# Substitutions in a nanobody designed against a DUF7691 protein

The target was the DUF7691 domain-containing protein from *Parenemella sanctibonifatiensis*.

Target sequence: MAQVKLYAVPLGEVQGLFGARPDVAERVRAMTADLIAAKPKRRVFFAGDQTRTPVPPQEFEPSQHDVEAILAGRYPAPDRIVPAWLLLEQVLAGISRARHVTPLPDTADPVGSLDFALAAAGVGAEHGLRHLLDASAELPTHAPRRVRVGCVPADHARAMATSWASASLAEGPIRQAVTALAGWLTAVFGPDGRDSSDVDLLAILHP

Starting nanobody, numbered sequentially along the chain: QVQLVESGGGLVQPGRSLRLSCAASGYTIGRSSVAWYRQAPGKQRELVASIFSLGKIYYADSVKGRFTISRDNGKNTVYLQMNSLKPEDTAVYYCNVGLSDYWGQGTQVTVSS

Co-folded model of the target and the binder:
């Protein structure tokens, strides 16, 4: 089931993780040390295929080598893209001012379904979820396959929050997702979101 | 424009305490990751303590159990309570917000007999 993760974070700080200054590198190492030292629960990565061939979990486990590659500004090898990306998302959680995760409706095109409902309720296409995800974050790394990443500035996110808060939608899973997203956007970027001018809205779609 | 003002440093004897403050303007400390760094003469700046977003806290091994980082969101200020001070804690202390390249002037801490 697809989900969208939202982060309120200065884009320049995210970009600065790659080839980081020494002070930033120290912070990132401190932020990730417990994750790397812990013995996390192992996963089977053949979803829906319960016992045939266990996936070696260490191909998806972040390591100190992955942290140092990011900090050095090196692109990950193909088999390290996923663990490096998991590290990036952990760092985003640690440096963002706010974050949100919501599942999207279980349809063939969840982003398109959500945006169609928003358009029918009068939300302009420039304030839709697809527009956000298509606005390149220009991160100097590789995202995993089918993961989409977008970023818009605070004033655009505020316009999204205003527009989505006014949308009247039919009851159902699309309304539930829109309501959760609009509530968070309003709390962070709306009129009472005093510090939103110093951050960007970064979105990650996990299919 | 972001401004950071460190204060509370001074000359103290070993075993004494100091409380450093970092007042921020143009940046809301309570919504962001904050940190204290220190730099002794001839040495590289090193991370001392950090509060990450949503409250996770880090301390360098050399200060664990003696130093406490905290913040007061109403005053937009972060603190470093330094107890049981040792001569090796002598340094200029700097605060930093987010992962920015902005630094204040720092505050000198000198621990000496």
């Amino acid at each position: 089931m697809a989900q969208v993760k939202l982060y309120a974070v200065p884009l320049g700080e995210v970009q600065g993780l790659f080839g980081a200054r020494p002070d930033v590198a120290e912070r990132v190492r401190a932020m990730t040390a417990d994750l790397i030292a812990a013995k996390p629960k192992r996963r089977v990565f053949f979803a829906g295929d319960q016992t045939r061939t266990p996936v070696p979990p260490q191909e998806f486990e972040p390591s100190q080598h992955d942290v140092e590659a990011i900090l050095a500004g090196r692109y990950p090898a193909p088999d390290r893209i996923v663990p490096a990306w998991l590290l990036l998302e952990q760092v985003l959680a640690g440096i963002s001012r706010a974050r949100h995760v919501t599942p999207l409706p279980d349809t063939a095109d969840p982003v398109g379904s959500l945006d169609f409902a928003l358009a029918a309720a009068g939300v302009g296409a420039e304030h839709g979820l697809r527009h956000l995800l298509d606005a390149s974050a220009e991160l100097p790394t590789h995202a995993p396959r089918r993961v989409r990443v977008g970023c818009v500035p605070a004033d655009h996110a505020r316009a999204m929050a205003t527009s989505w808060a006014s949308a009247s939608l039919a009851e159902g899973p699309i309304r539930q997702a829109v309501t959760a997203l609009a509530g968070w956007l309003t709390a962070v970027f709306g009129p009472d979101g005093r510090d939103s001018s110093d951050v960007d809205l970064l979105a990650i779609l996990h299919p | 424009q972001v401004q950071l003002v460190e204060s509370g440093g001074g000359l103290v004897q070993p075993g004494r305490s100091l409380r450093l403050s970092c007042a921020a303007s143009g940046y809301t400390i309570g919504r962001s990751s904050v940190a204290w760094y220190r730099q002794a003469p001839g040495k590289q700046r090193e991370l001392v303590a950090s509060i990450f977003s949503l409250g996770k806290i880090y301390y360098a091994d050399s200060v664990k159990g003696r130093f406490t980082i905290s913040r007061d969101n109403g005053k937009n200020t972060v603190y470093l309570q330094m107890n049981s001070l040792k001569p090796e804690d002598t340094a200029v202390y700097y605060c930093n917000v987010g992962l920015s390249d902005y630094w204040g002037q720092g505050t000198q801490v000198t621990v000496s007999s």

Nothing was measured in a lab; every structure and outcome here was computed.

## Around the target's R27 and A30

The first candidate changed N to E at position 96 of the binder, and the predicted result was a large loss of binding. In CDR3, N96 had hydrogen-bonded to R27 on a target helix. Glutamate might seem a natural partner for arginine, but the variant yielded no reliable pose, so the longer, charged side chain may not have fitted. The starting design remained the template, the best design so far and the basis for the next substitution.

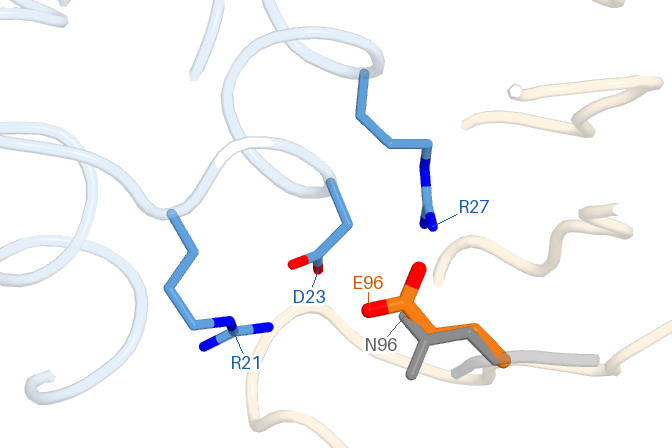
N to E at position 96, laid onto the earlier pose near target R21, D23 and R27, with the old side chain gray, the new one orange and target residues blue. Dashes in these pictures mark polar contacts in a single prediction; the text goes by what most predictions agree on, which may be fewer bonds.

Carrying Y to I at position 58, the binder was predicted to be far weaker than the template. This CDR2 tyrosine had rested against the target's A30, and its replacement could not be placed on the target with confidence. A broad ring probably covered the small alanine better than a short, branched side chain could. Y58 stayed.

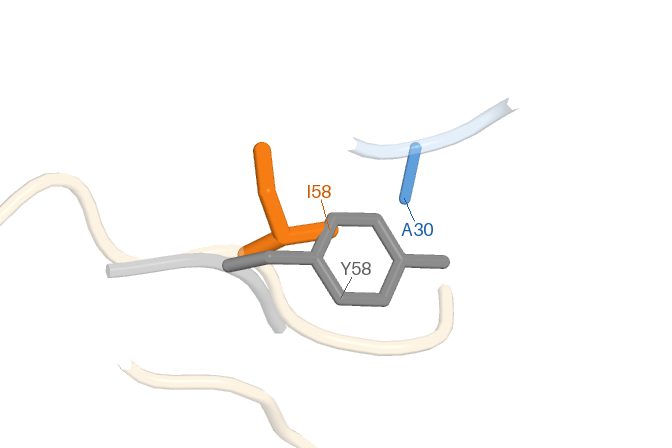
Y to I at position 58, beside target A30.

The candidate with V to L at position 34 showed a gain in predicted affinity. Both versions of this CDR1 residue only grazed the target's R27, and the binder's R31 stopped packing against the target's R97, so the contacts did not explain the gain. This position usually faces a nanobody's core, where leucine may have supported the loop better. The candidate became the template.

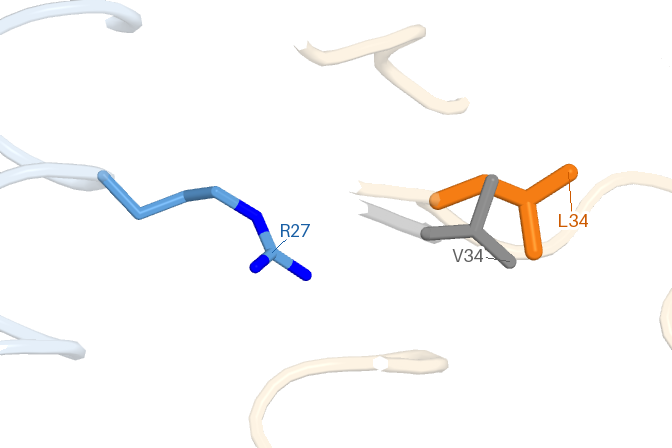
V to L at position 34, near target R27.

With G to S at position 98, modelled engagement with the target faded. The CDR3 backbone kept its hydrogen bond to the target's R27, and the serine added one to the target's E13. That extra bond evidently did not pay for the substitution, perhaps because the loop needed glycine's flexibility or small size. G98 was retained.

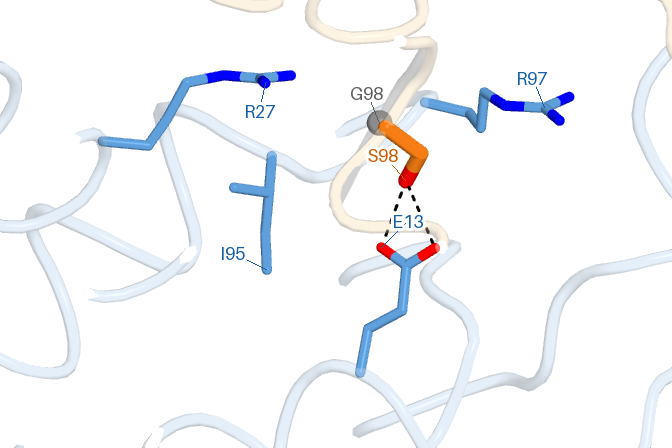
G to S at position 98, with target E13, R27, I95 and R97.

## CDR1 and CDR2 contacts

Predicted affinity following S to D at position 32 turned out about the same. The CDR1 serine had hydrogen-bonded to R97 on a target strand, whereas aspartate packed against it and formed a salt bridge. Meanwhile, packing was lost between binder Y27 and target R97, and between binder S53 and target G94, which may have offset the new charge pair. The template did not change.

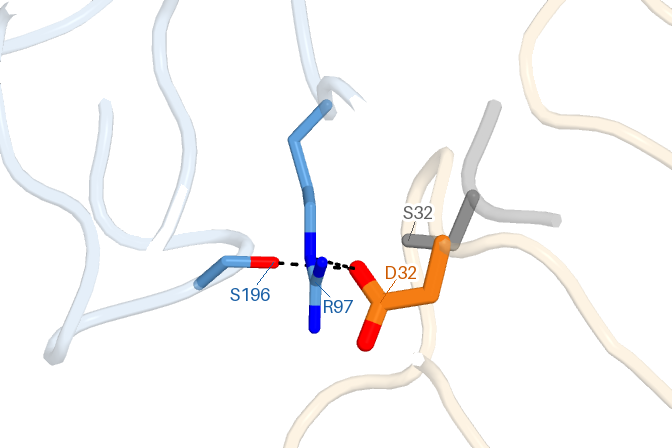
S to D at position 32, with target R97 and S196.

For K to R at position 56, the computed verdict was neutral for binding. Both side chains formed a salt bridge from CDR2 to the target's D34. Arginine also packed on the target's M31 and hydrogen-bonded to its backbone, while the binder's D101 paired with the target's R21. Either positive residue seemed adequate, and K56 stayed.

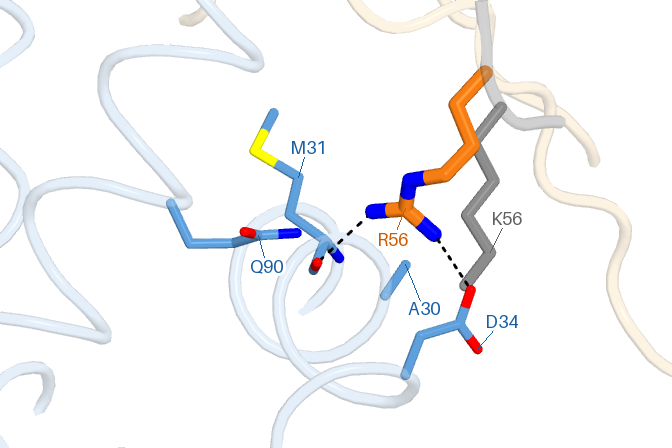
K to R at position 56, with target A30, M31, D34 and Q90.

When the binder took on S to G at position 32, predicted binding was essentially unchanged. Glycine gave up the hydrogen bond to the target's R97, but the backbone of binder T28 made one instead. Binder F52 also gained packing on target G94, and binder D101 again paired with target R21. With serine, aspartate and glycine faring alike, the position appeared tolerant. The template kept S32.

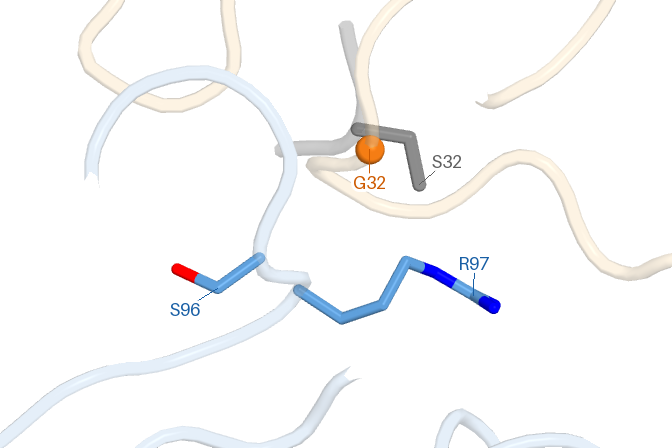
S to G at position 32, near target S96 and R97.

Carrying T to Q at position 28, the binder was predicted to be much like the template. By this stage the CDR1 threonine merely brushed the target's D195, and glutamine made only glancing contact with the target's R97, R194 and D195. Little seemed to be at stake at this edge, and the substitution was not kept.

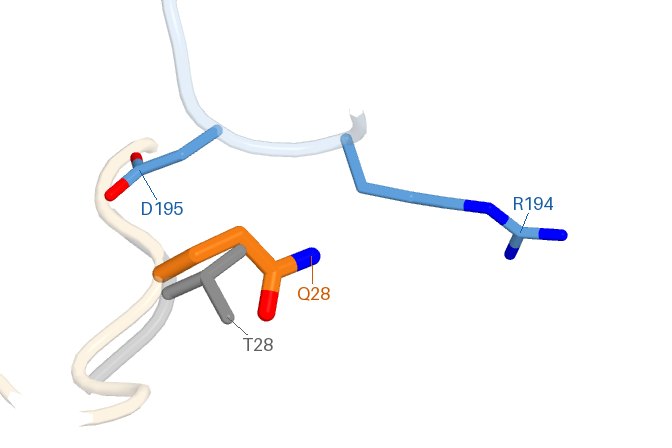
T to Q at position 28, near target R194 and D195.

The candidate with F to Y at position 52 showed a large drop in predicted affinity. The CDR2 phenylalanine had packed on the target's A30 and M31. Tyrosine kept M31 but traded A30 for the target's G94, and binder S50 lost its hydrogen bond to target R27. The added hydroxyl probably suited this nonpolar patch poorly and displaced the ring. F52 remained.

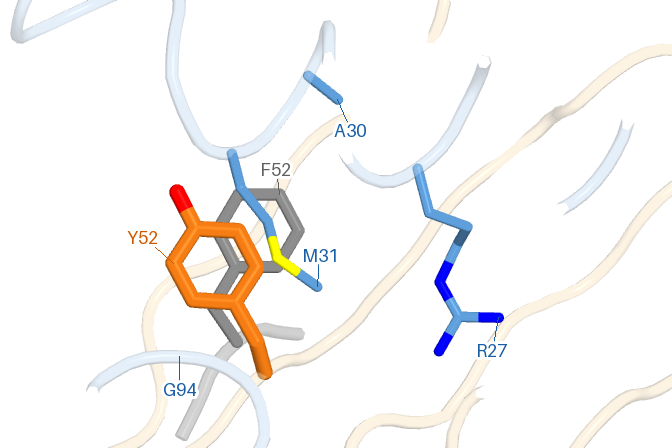
F to Y at position 52, with target R27, A30, M31 and G94.

## The binder's CDR1 stretch

With A to E at position 35, modelled engagement fell sharply. The alanine had packed against the target's R27, and the variant gave no dependable pose. As at binder position 96, placing an acid beside this arginine did not help, plausibly because there was too little room for glutamate. The template kept A35.

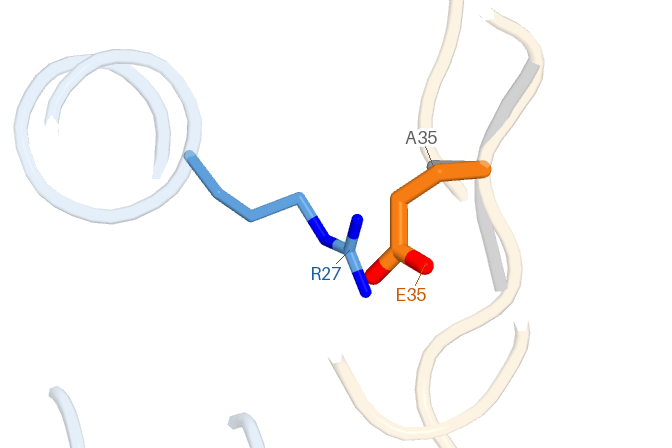
A to E at position 35, laid onto the earlier pose beside target R27.

Predicted affinity following L to A at position 34 turned out lower. The residue still only grazed the target's R27. Elsewhere, binder Y27 lost a hydrogen bond to target R97 while the backbone of binder T28 gained one, and binder L54 picked up packing on target R99. Leucine had now outdone both valine and alanine, consistent with a larger side chain bracing the loop from within, and it stayed.

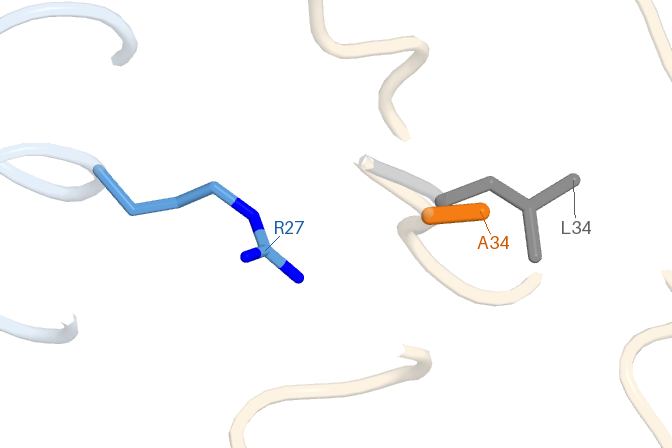
L to A at position 34, near target R27.

For R to N at position 31, the computed verdict was stabilizing for binding. Neither side chain did more than skim the target's S96 and R97. A salt bridge appeared between binder D101 and target R21, but it had also appeared in neutral candidates, so it was not a sufficient explanation. Removing a positive charge near the target's R97 may have eased repulsion. This candidate became the template.

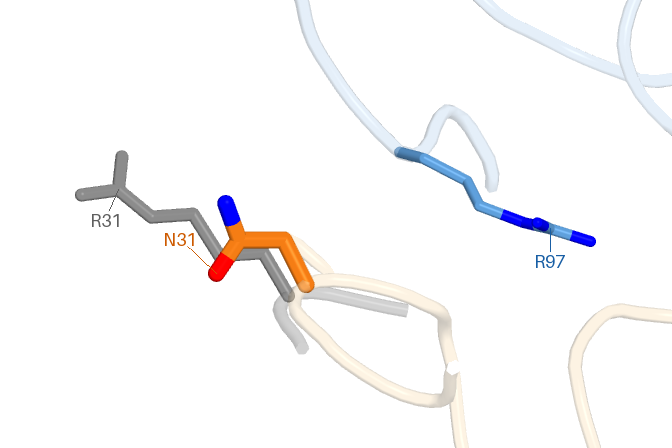
R to N at position 31, near target R97.

## CDR2 and CDR3 near the target's G94 and I95

When the binder took on S to Y at position 53, the predicted result was a large loss of binding. The CDR2 serine had hydrogen-bonded to the backbone of target G94 and S96, at the end of a helix. Tyrosine kept the backbone-to-backbone bond with G94, spread over the target's A93, G94, R97, A98 and R99, and bonded to the R99 backbone. However, the serine's other bonds vanished, and binder F52 came off target A30. Broader contact apparently could not replace a small, well-placed hydroxyl, so S53 stayed.

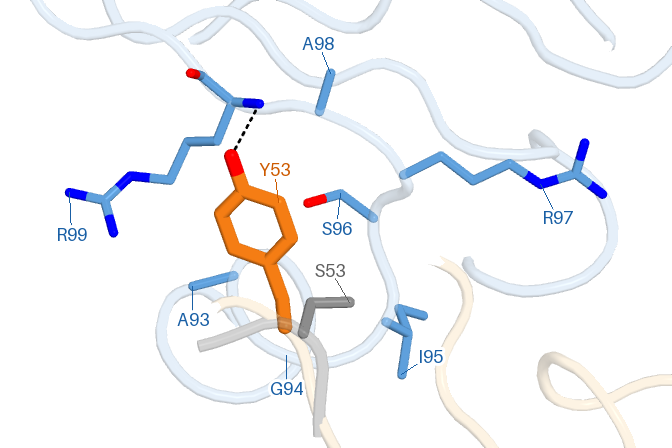
S to Y at position 53, along target residues A93 through R99.

Carrying L to F at position 99, the binder was predicted to be far weaker than the template. The CDR3 leucine had nestled among the target's E13, V24, R27 and I95. Phenylalanine kept those contacts and reached the target's L17 and M31, but binder S50 lost its hydrogen bond to target R27, as it had with tyrosine at position 52. The ring may have overfilled the pocket and disturbed the arginine. L99 was retained.

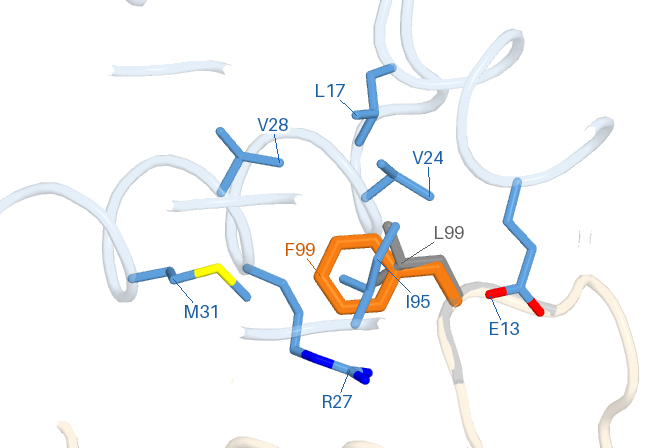
L to F at position 99, among target E13, L17, V24, R27, M31 and I95.

The candidate with L to N at position 54 showed a gain in predicted affinity. The CDR2 leucine had packed on the target's A93 and R99. Asparagine gave up R99, stayed against A93 and gained a backbone-to-backbone hydrogen bond with it. Neighboring binder S53 also packed on target I95 and bonded to its backbone. Asparagine often suits tight turns and may have let the loop settle closer. The substitution was kept.

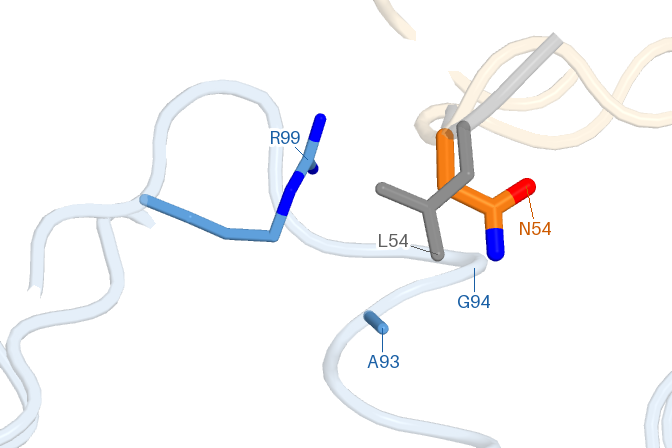
L to N at position 54, with target A93, G94 and R99.

## The whole interface

The best design combined V to L at position 34, R to N at position 31 and L to N at position 54. It was predicted to bind far better than the starting nanobody, with a confidently modelled interface.

Final sequence: QVQLVESGGGLVQPGRSLRLSCAASGYTIGNSSLAWYRQAPGKQRELVASIFSNGKIYYADSVKGRFTISRDNGKNTVYLQMNSLKPEDTAVYYCNVGLSDYWGQGTQVTVSS

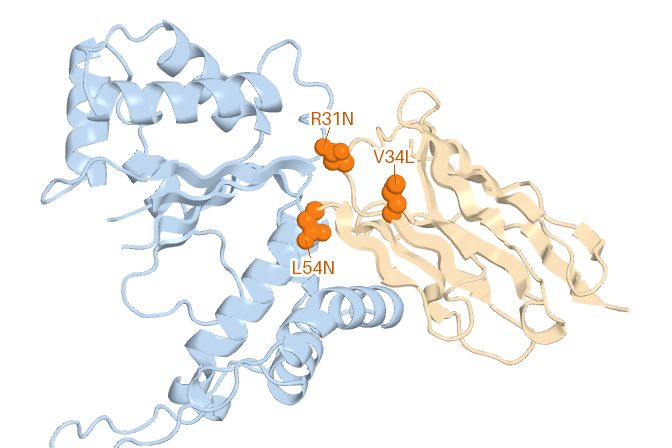
The final complex, with the target pale blue, the binder pale orange and the side chains that differ from the start as orange spheres.

The predictions favored a close, uncharged surround for the target's R27: hydrogen bonds from binder S33, S50, N96 and the G98 backbone, with packing from A35, Y37, L47 and L99. They preferred leucine to phenylalanine at binder position 99, phenylalanine at 52 over target A30 and M31, and tyrosine at 58 over A30. Near target A93 to S96, they favored the binder's compact, polar S53 and N54.

Away from these close contacts, the predictions preferred leucine at binder position 34 and asparagine to arginine at 31. Either positive residue served at 56, opposite target D34, and positions 28 and 32 tolerated the substitutions tried. The predictions argued against glutamate at binder position 35 or 96, isoleucine at 58, and added bulk at 52, 53, 98 or 99, even when it brought new contacts.